A phenylalanine in a surface loop, flanked by aliphatic side chains and arginines, marked the site addressed on the Fe(3+) ions import ATP-binding protein FbpC. The binder was a three-helix miniprotein of 63 residues. All structures and binding outcomes described here were computed rather than measured.

Target sequence: MINKLEICGLTKRFGEKTLFEDLDLTLAEPAVLWAPSGWGKTTLLRILMGLEVPDSGTVQGVGRVGAVFQEDRLCPQLTAVQNVELVLPEGKTQYKTQIVSDFQRFGYDKQALALPARKLSGGQKRRAALLRALWAGCDTLLLDEPFTGMDPETMKKAAALLKERRGERAVLLATHDREAIRELGWRVIDLT

Starting binder: MKRKTAEEFIEKLIEFLGEGVSLEDLEFFLTLFLLTHGYQAEERKEFLEKLKKAYEEEKKKNQ

In silico complex, binder last:
């Protein structure tokens, strides 16, 4: 069980611009990263994922990652359900009914369930990206603005489902949406 | 897929080449799979290169 993320002395620069320096962070509970646009939240999350190399410092305790990226990055030819199934360990097709049920809880009707992802609305795509991360069977959830494009009622449902489904997994969620922060009720890590 | 390895997932991804899916999208999907399954950075680089090679071979074969 990995419930503790440790970041020690983390520094990242691009040329002469320093995004962050000597960042220390320990996370045992779900948390929200709060920082201004352009601060480097996406770069920080990518370093935690191992997709970006820091200039110095260490990261421990991440394990297997379920991710929502800045972009939706769905396979455009596949339905929302098929996008979730793509990343399931061992091809867990026996869970299709539960995945469909989750999408229906997010307001997918029969037509939306049948559409290829390229034809989904932005809010529908974001919901699919979130469910893909939640179903991934991971140790840590790293979520970059996962509620973007959702109306307030849909965001409340997404927050509730995230809180239900995260289980014992570590969660780090980057957002500037104050309503989402209130809805989650998680610790806020202010990076300003 | 019942028992996915990174190699088996690459084979599955290449099937989407005939549906117009770009190499960039395939690389993203592989990255997502590798992250979810706990592959480390060096392993991920190796498998992304394998995907690129398989993509190029399949493209030539379908010409």
């Amino acid at each position: 069980m990995i419930n503790k993320l440790e970041i020690c002395g983390l520094t990242k620069r691009f040329g002469e611009k320093t995004l962050f320096e000597d960042l220390d962070l320990t996370l045992a509970e779900p948390a929200v990263l709060w920082a201004p646009s352009g601060w480097g939240k996406t770069t920080l999350l990518r370093i935690l994922m191992g997709l970006e190399v820091p200039d110095s410092g260490t990261v421990q305790g991440v394990g297997r990652v379920g991710a929502v990226f800045q972009e939706d990055r769905l396979c455009p030819q596949l339905t929302a359900v098929q996008n979730v199934e793509l990343v399931l360990p061992e091809g867990k097709t026996q869970y299709k009914t539960q995945i469909v049920s989750d999408f229906q809880r997010f307001g997918y009707d029969k037509q939306a369930l049948a559409l290829p992802a390229r034809k989904l609305s932005g809010g529908q795509k974001r919901r699919a990206a979130l469910l893909r991360a939640l179903w991934a069977g991971c140790d840590t959830l790293l979520l970059d603005e996962p509620f973007t494009g959702m109306d307030p009622e849909t965001m409340k449902k997404a927050a509730a489902l995230l809180k239900e489904r995260r289980g014992e997994r570590a969660v780090l969620l980057a957002t500037h949406d104050r309503e989402a922060i209130r809805e989650l009720g998680w610790r806020v890590i202010d990076l300003t | 897929m019942k028992r996915k390895t990174a190699e088996e997932f690459i084979e599955k991804l290449i099937e989407f080449l005939g549906e117009g899916v770009s190499l960039e999208d395939l690389e993203f999907f592989l990255t997502l799979f590798l992250l979810t399954h706990g592959y480390q950075a060096e392993e991920r680089k190796e498998f992304l290169e394998k995907l690129k090679k398989a993509y190029e071979e399949e493209k030539k074969k379908n010409q």

Initially, the binder's second helix laid Phe28 and Leu32 against that phenylalanine, target Phe69, while binder Leu35 made a backbone hydrogen bond with Val65 in a target strand. From the first helix, Phe9 and Phe16 reached target Leu86 and Leu78, respectively. Every substitution was made in the binder, and each variant was compared with the reference, the best design up to that point.

The variant p.Met1Arg + p.Glu19His + p.Val21Thr + p.Leu32Ile was predicted to leave binding about unchanged. His19 lost a backbone hydrogen bond to target Gln77, but Thr21 in the adjoining loop bonded to the same residue, perhaps in compensation. Ile32 kept target Phe69 and Arg132 while releasing Val87, and Arg1 made no lasting contact. The starting design remained the reference.

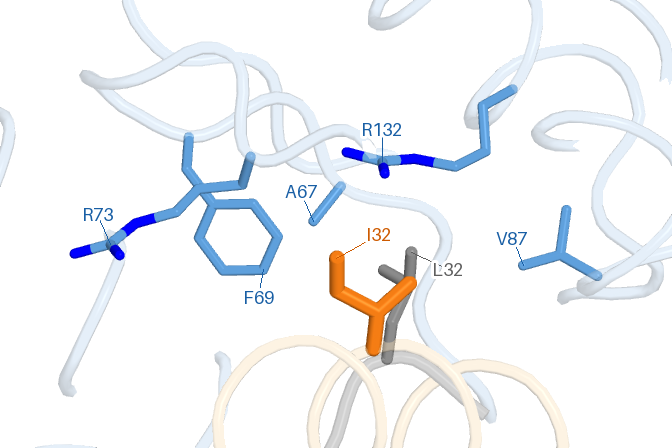
The p.Leu32Ile substitution, with the old side chain gray, the new one orange, and target residues including Phe69, Val87 and Arg132 blue. The close-ups each come from a single predicted structure, whose polar contacts are dashed; the text goes by what most predictions agree on, which may be fewer bonds.

The pair p.Leu32Trp + p.Leu35Glu was predicted to weaken binding greatly and was discarded. Both leucines had occupied largely nonpolar surface, Leu35 against target Met49 and Leu51. The variant could not be placed reliably, so crowding by the indole and burial of a carboxylate were only plausible explanations.

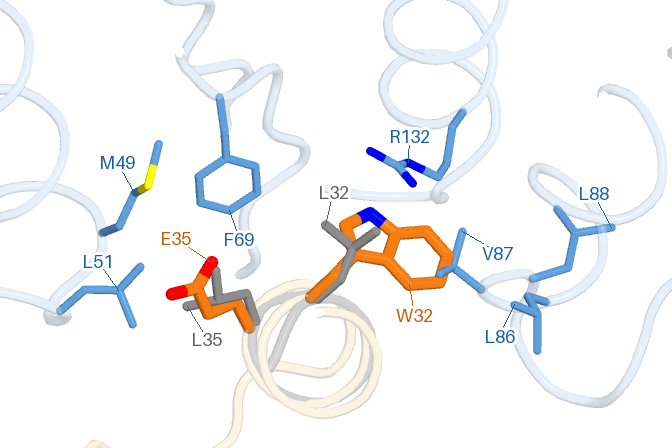
The p.Leu32Trp + p.Leu35Glu variant laid onto the reference pose, near target Met49, Leu51, Phe69 and Val87.

On its own, p.Phe9Leu was predicted to diminish binding. Phe9 had rested on target Leu86, and with leucine no dependable binding mode emerged. The larger ring may have been needed to reach the target or brace the binder's helices, and it was retained.

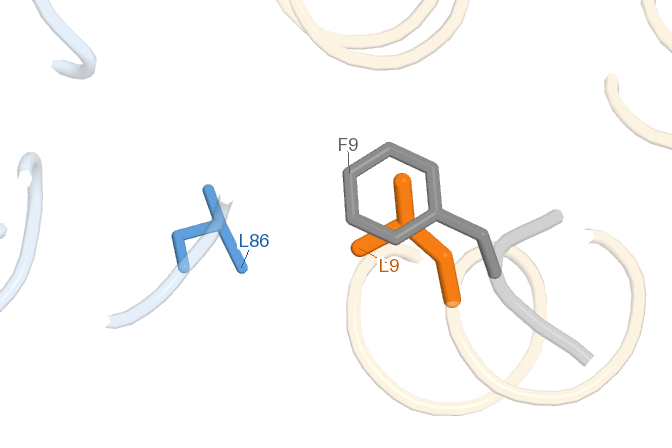
The p.Phe9Leu substitution beside target Leu86.

Combining p.Phe9Tyr + p.Leu35Pro was predicted to destabilize the complex severely, and neither was kept. The binder's position became uncertain. Proline lacks an amide hydrogen and could have distorted the second helix where it bonded to target Val65, although the hydroxyl added near target Leu86 may also have contributed.

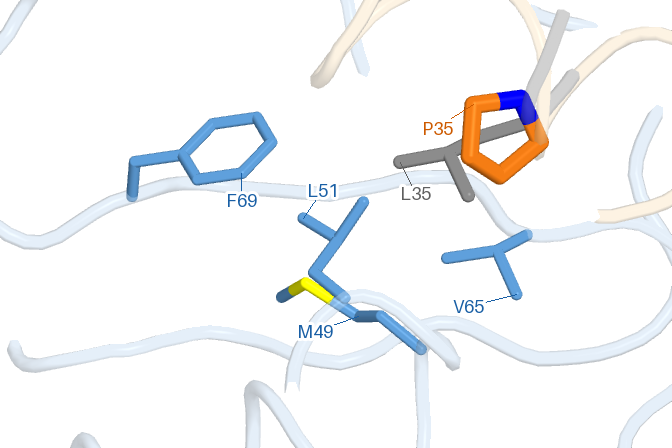
The p.Leu35Pro substitution laid onto the reference pose, with target Met49, Leu51, Val65 and Phe69.

The variant p.Glu19Gly + p.Phe29Leu + p.Thr36Ser + p.Gln40Thr was predicted to strengthen binding and became the reference. Thr36 had touched target Ala136 and bonded to the Val65 backbone, whereas Ser36 engaged that valine from backbone to backbone. Binder Glu24 gained contact with target Arg73. However, Gly19 largely withdrew from target Gln77, Leu29 kept target Cys75 but lost Leu74, and Leu32 left target Val87. Thr40 lay in a loop off the interface. These mixed changes did not clearly explain the gain.

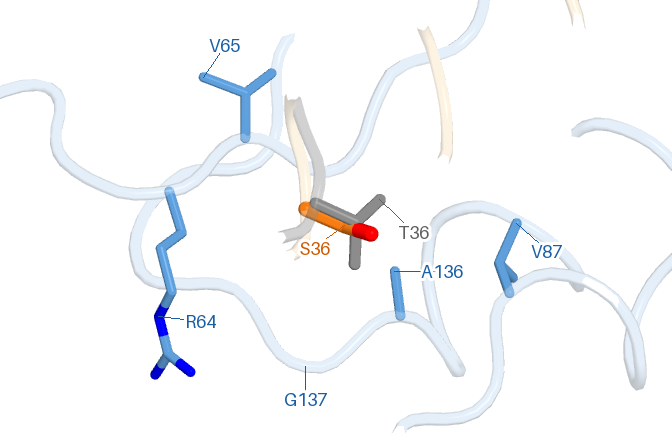
The p.Thr36Ser substitution near target Val65, Val87 and Ala136.

With p.Phe9Leu + p.Phe28Trp + p.Leu32Ser + p.Leu35Val, binding was predicted to diminish sharply, so the reference stood. The original side chains had covered target Leu86, Phe69, Met49 and Leu51, and their replacements gave no trustworthy arrangement. Leu9 had already been unfavorable alone, and a small polar serine facing target Phe69 probably added to the cost.

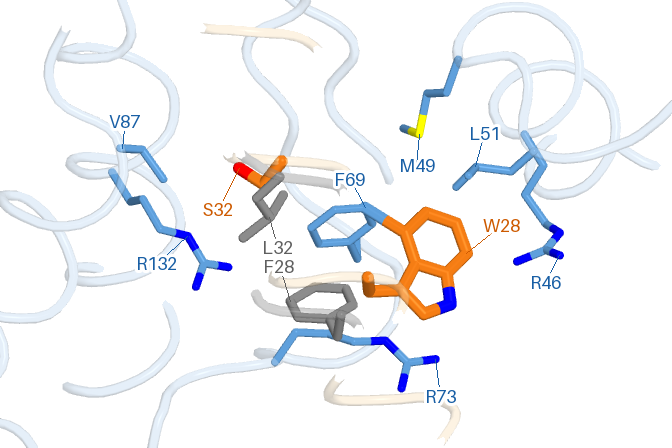
The p.Phe28Trp + p.Leu32Ser substitutions around target Phe69, Arg73 and Arg132.

Introducing p.Phe33Trp + p.Asn62Leu was predicted to boost binding, and both were carried forward. On the second helix, Phe33 had only grazed target Leu86, whereas the larger indole settled against target Val87. Position 62, near the binder's end, made no persistent contact before or after. The new nonpolar packing was thus the likelier cause, though it was not tested separately.

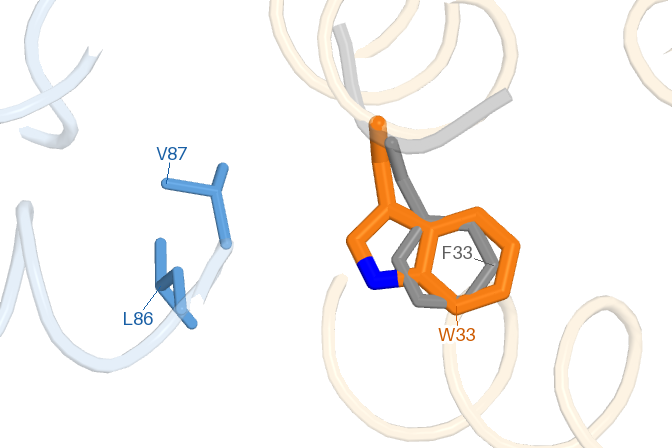
The p.Phe33Trp substitution beside target Leu86 and Val87.

The set p.Gly19Asp + p.Val21Ile + p.Leu29Phe + p.Ser36Ile was predicted to weaken binding markedly and was not adopted. Asp19 and Ile21 leaned on target Gln77, Phe29 stayed on target Cys75, and Ile36 reached target Val87 and Ala136. Yet the backbone bond from position 36 to target Val65 disappeared, and target Arg73 lost both its salt bridge with binder Asp25 and its contact with Glu24. The added packing apparently failed to repay these losses.

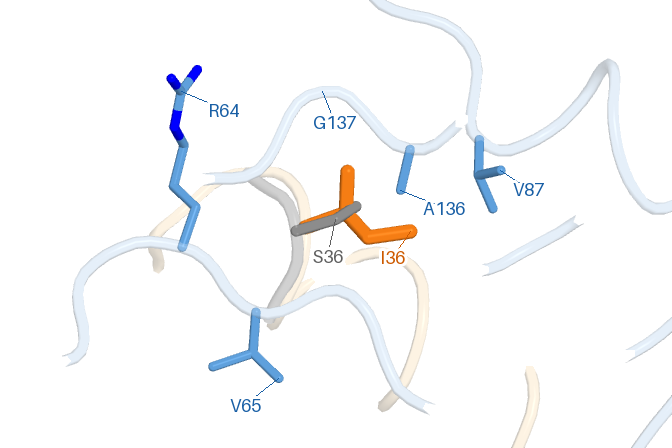
The p.Ser36Ile substitution among target Val65, Val87 and Ala136.

The single substitution p.Phe28Gly was predicted to stabilize the complex and entered the reference. The ring's packing on target Phe69 and Arg73 was lost, as was a salt bridge from binder Glu24 to that arginine. In exchange, Leu32 reached target Ala67, Leu35 reached target Phe69, and Arg44 on the third helix bonded to the backbone of target Met49. Glycine usually costs helix stability, but removing the ring seemingly let the helix seat more closely.

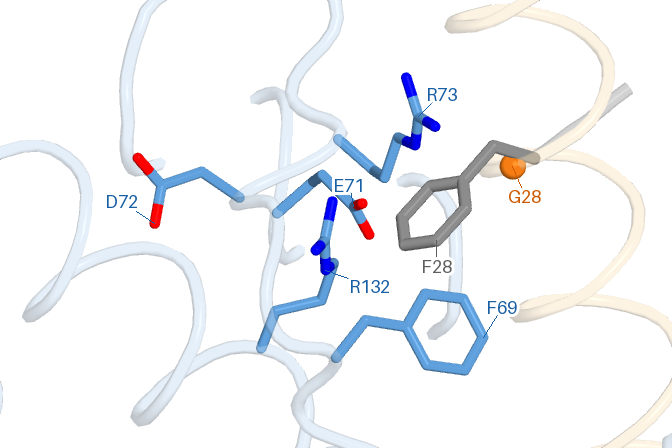
The p.Phe28Gly substitution facing target Phe69, Arg73 and their neighbors.

For p.Ala41Pro, predicted binding was essentially the same, and alanine stayed. Either residue merely brushed target Gly50. The position lay at the start of the third helix, where proline is commonly tolerated.

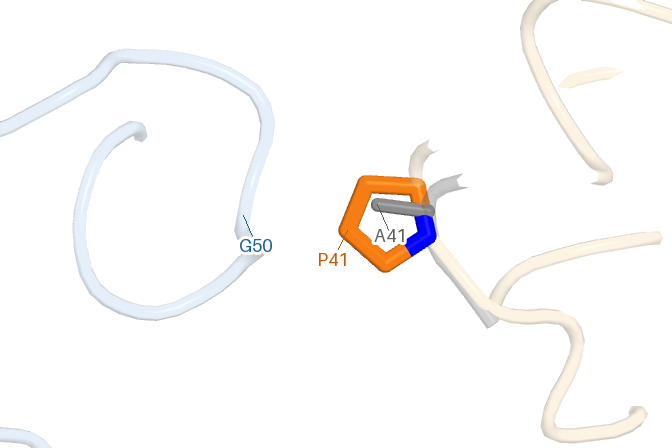
The p.Ala41Pro substitution next to target Gly50.

The variant p.Gly28Phe + p.Ser36Ile was predicted to diminish binding and was set aside. Ile36 added packing on target Val87 and Ala136 while preserving its backbone bond. The ring returned to target Phe69 and Arg73, but the contacts recently gained by binder Leu32, Leu35 and Arg44 vanished, suggesting that bulk at position 28 propped the helix away.

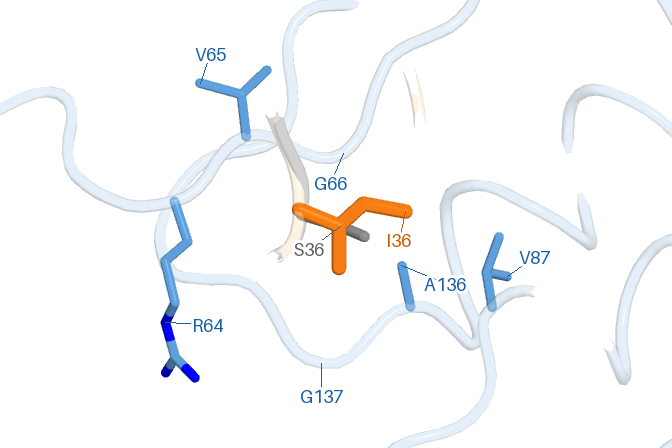
The p.Ser36Ile substitution with target Val65, Gly66, Val87 and Ala136.

Together, p.Leu32Val + p.Ser36Ile were predicted to strengthen binding, giving a new reference. Val32 stayed on target Phe69 and exchanged Ala67 for Arg73 and Arg132. Ile36 again joined its backbone bond to nonpolar packing that serine had lacked, while binder Val21 and Asp25 gained target Gln77 and Pro76, respectively. Isoleucine may have benefited from smaller neighbors at positions 28 and 32, but neither substitution could be credited alone.

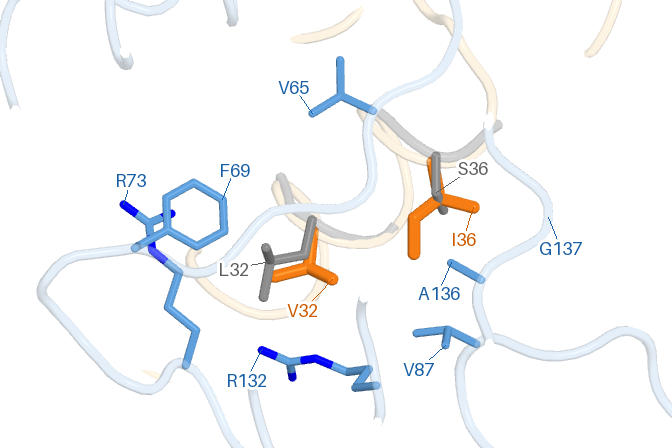
The p.Leu32Val + p.Ser36Ile substitutions against target Val65, Phe69, Val87, Arg132 and Ala136.

The pair p.Gly19Tyr + p.Ile36Phe was predicted to destabilize the complex and was dropped. Tyr19, like glycine, scarcely met target Gln77. Phe36 spread over more of the target, including Gly66, Phe69 and Ala133, but forfeited the backbone bond to Val65. Binder Phe9, Asp25 and Leu29 also lost contacts, as though the ring had displaced the binder.

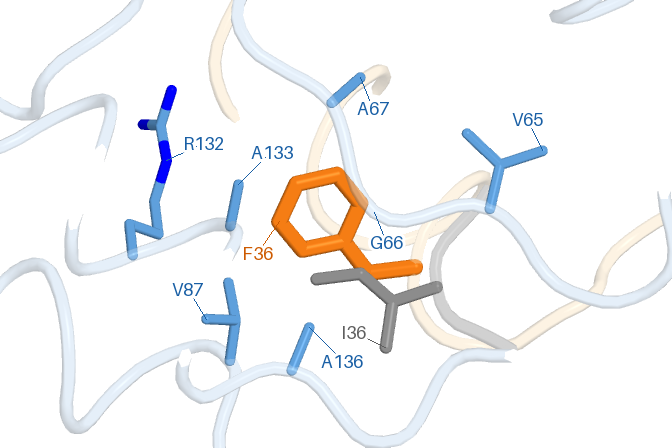
The p.Ile36Phe substitution amid target Val65, Gly66, Ala67, Val87 and Ala133.

The combination p.Phe16Ala + p.Leu29Phe + p.Ile36Val + p.Arg44Lys was predicted to weaken binding, leaving the reference in place. Phe16 had spanned target Cys75, Gln77, Leu78 and Leu86, a patch that alanine almost entirely vacated. Phe29 gained target Leu86 as Phe9 lost it, and Val36 preserved the isoleucine's contacts. Lys44 bonded to the backbone of target Met49 but no longer to that of Gly50. Loss of the Phe16 ring was a plausible, though unisolated, cause.

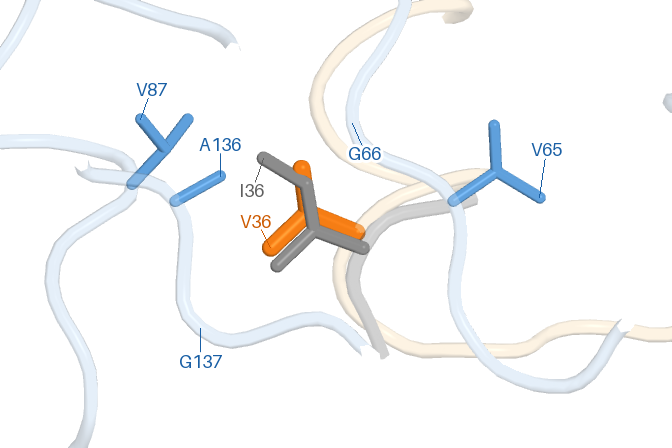
The p.Ile36Val substitution near target Val65, Val87 and Ala136.

With p.Asp25Met + p.Leu35Phe, the complex was predicted to be strongly destabilized, and neither substitution was retained. Asp25 had lain against target Pro76, and Leu35 had fitted among target Met49, Val65 and Phe69. An aromatic ring may have been too large there, but without a reliable placement the cause remained unresolved.

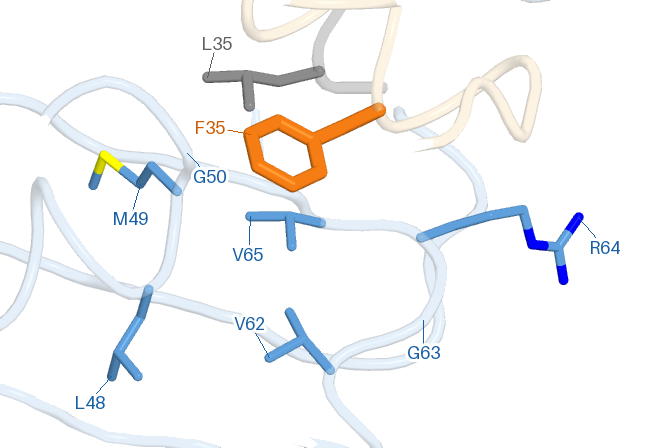
The p.Leu35Phe substitution beside target Met49, Gly50, Arg64 and Val65.

The best design overall was therefore p.Glu19Gly + p.Phe28Gly + p.Phe29Leu + p.Leu32Val + p.Phe33Trp + p.Thr36Ile + p.Gln40Thr + p.Asn62Leu. It was predicted to bind far more strongly than the starting design, with a confidently modelled interface.

Final binder: MKRKTAEEFIEKLIEFLGGGVSLEDLEGLLTVWLLIHGYTAEERKEFLEKLKKAYEEEKKKLQ

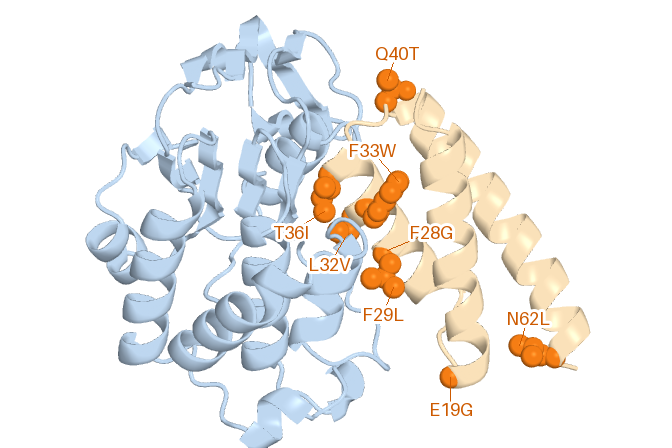
The whole final complex, with the target pale blue, the binder pale orange, and side chains that differ from the start as orange spheres.

The predictions favored a closely seated second helix with aliphatic side chains of moderate size: Leu29 on target Leu74 and Cys75, Val32 on target Phe69, Leu35 on target Met49 and Phe69, and Ile36 on target Val87 and Ala136. Backbone bonds from binder positions 35 and 36 to target Val65 secured this helix, while binder Arg44 bonded to the target backbone at Met49 and Gly50. Aromatic rings suited the first helix, where Phe9 and Phe16 covered the patch around target Leu86. Binder Trp33 also accompanied a gain, although it was not among the final design's main contacts. The predictions preferred glycine to phenylalanine at binder position 28 and disfavored variants that shrank Phe9 or Phe16, replaced Leu35, put tryptophan or serine at 32, or put phenylalanine at 36, though most of those substitutions were assessed only in combination.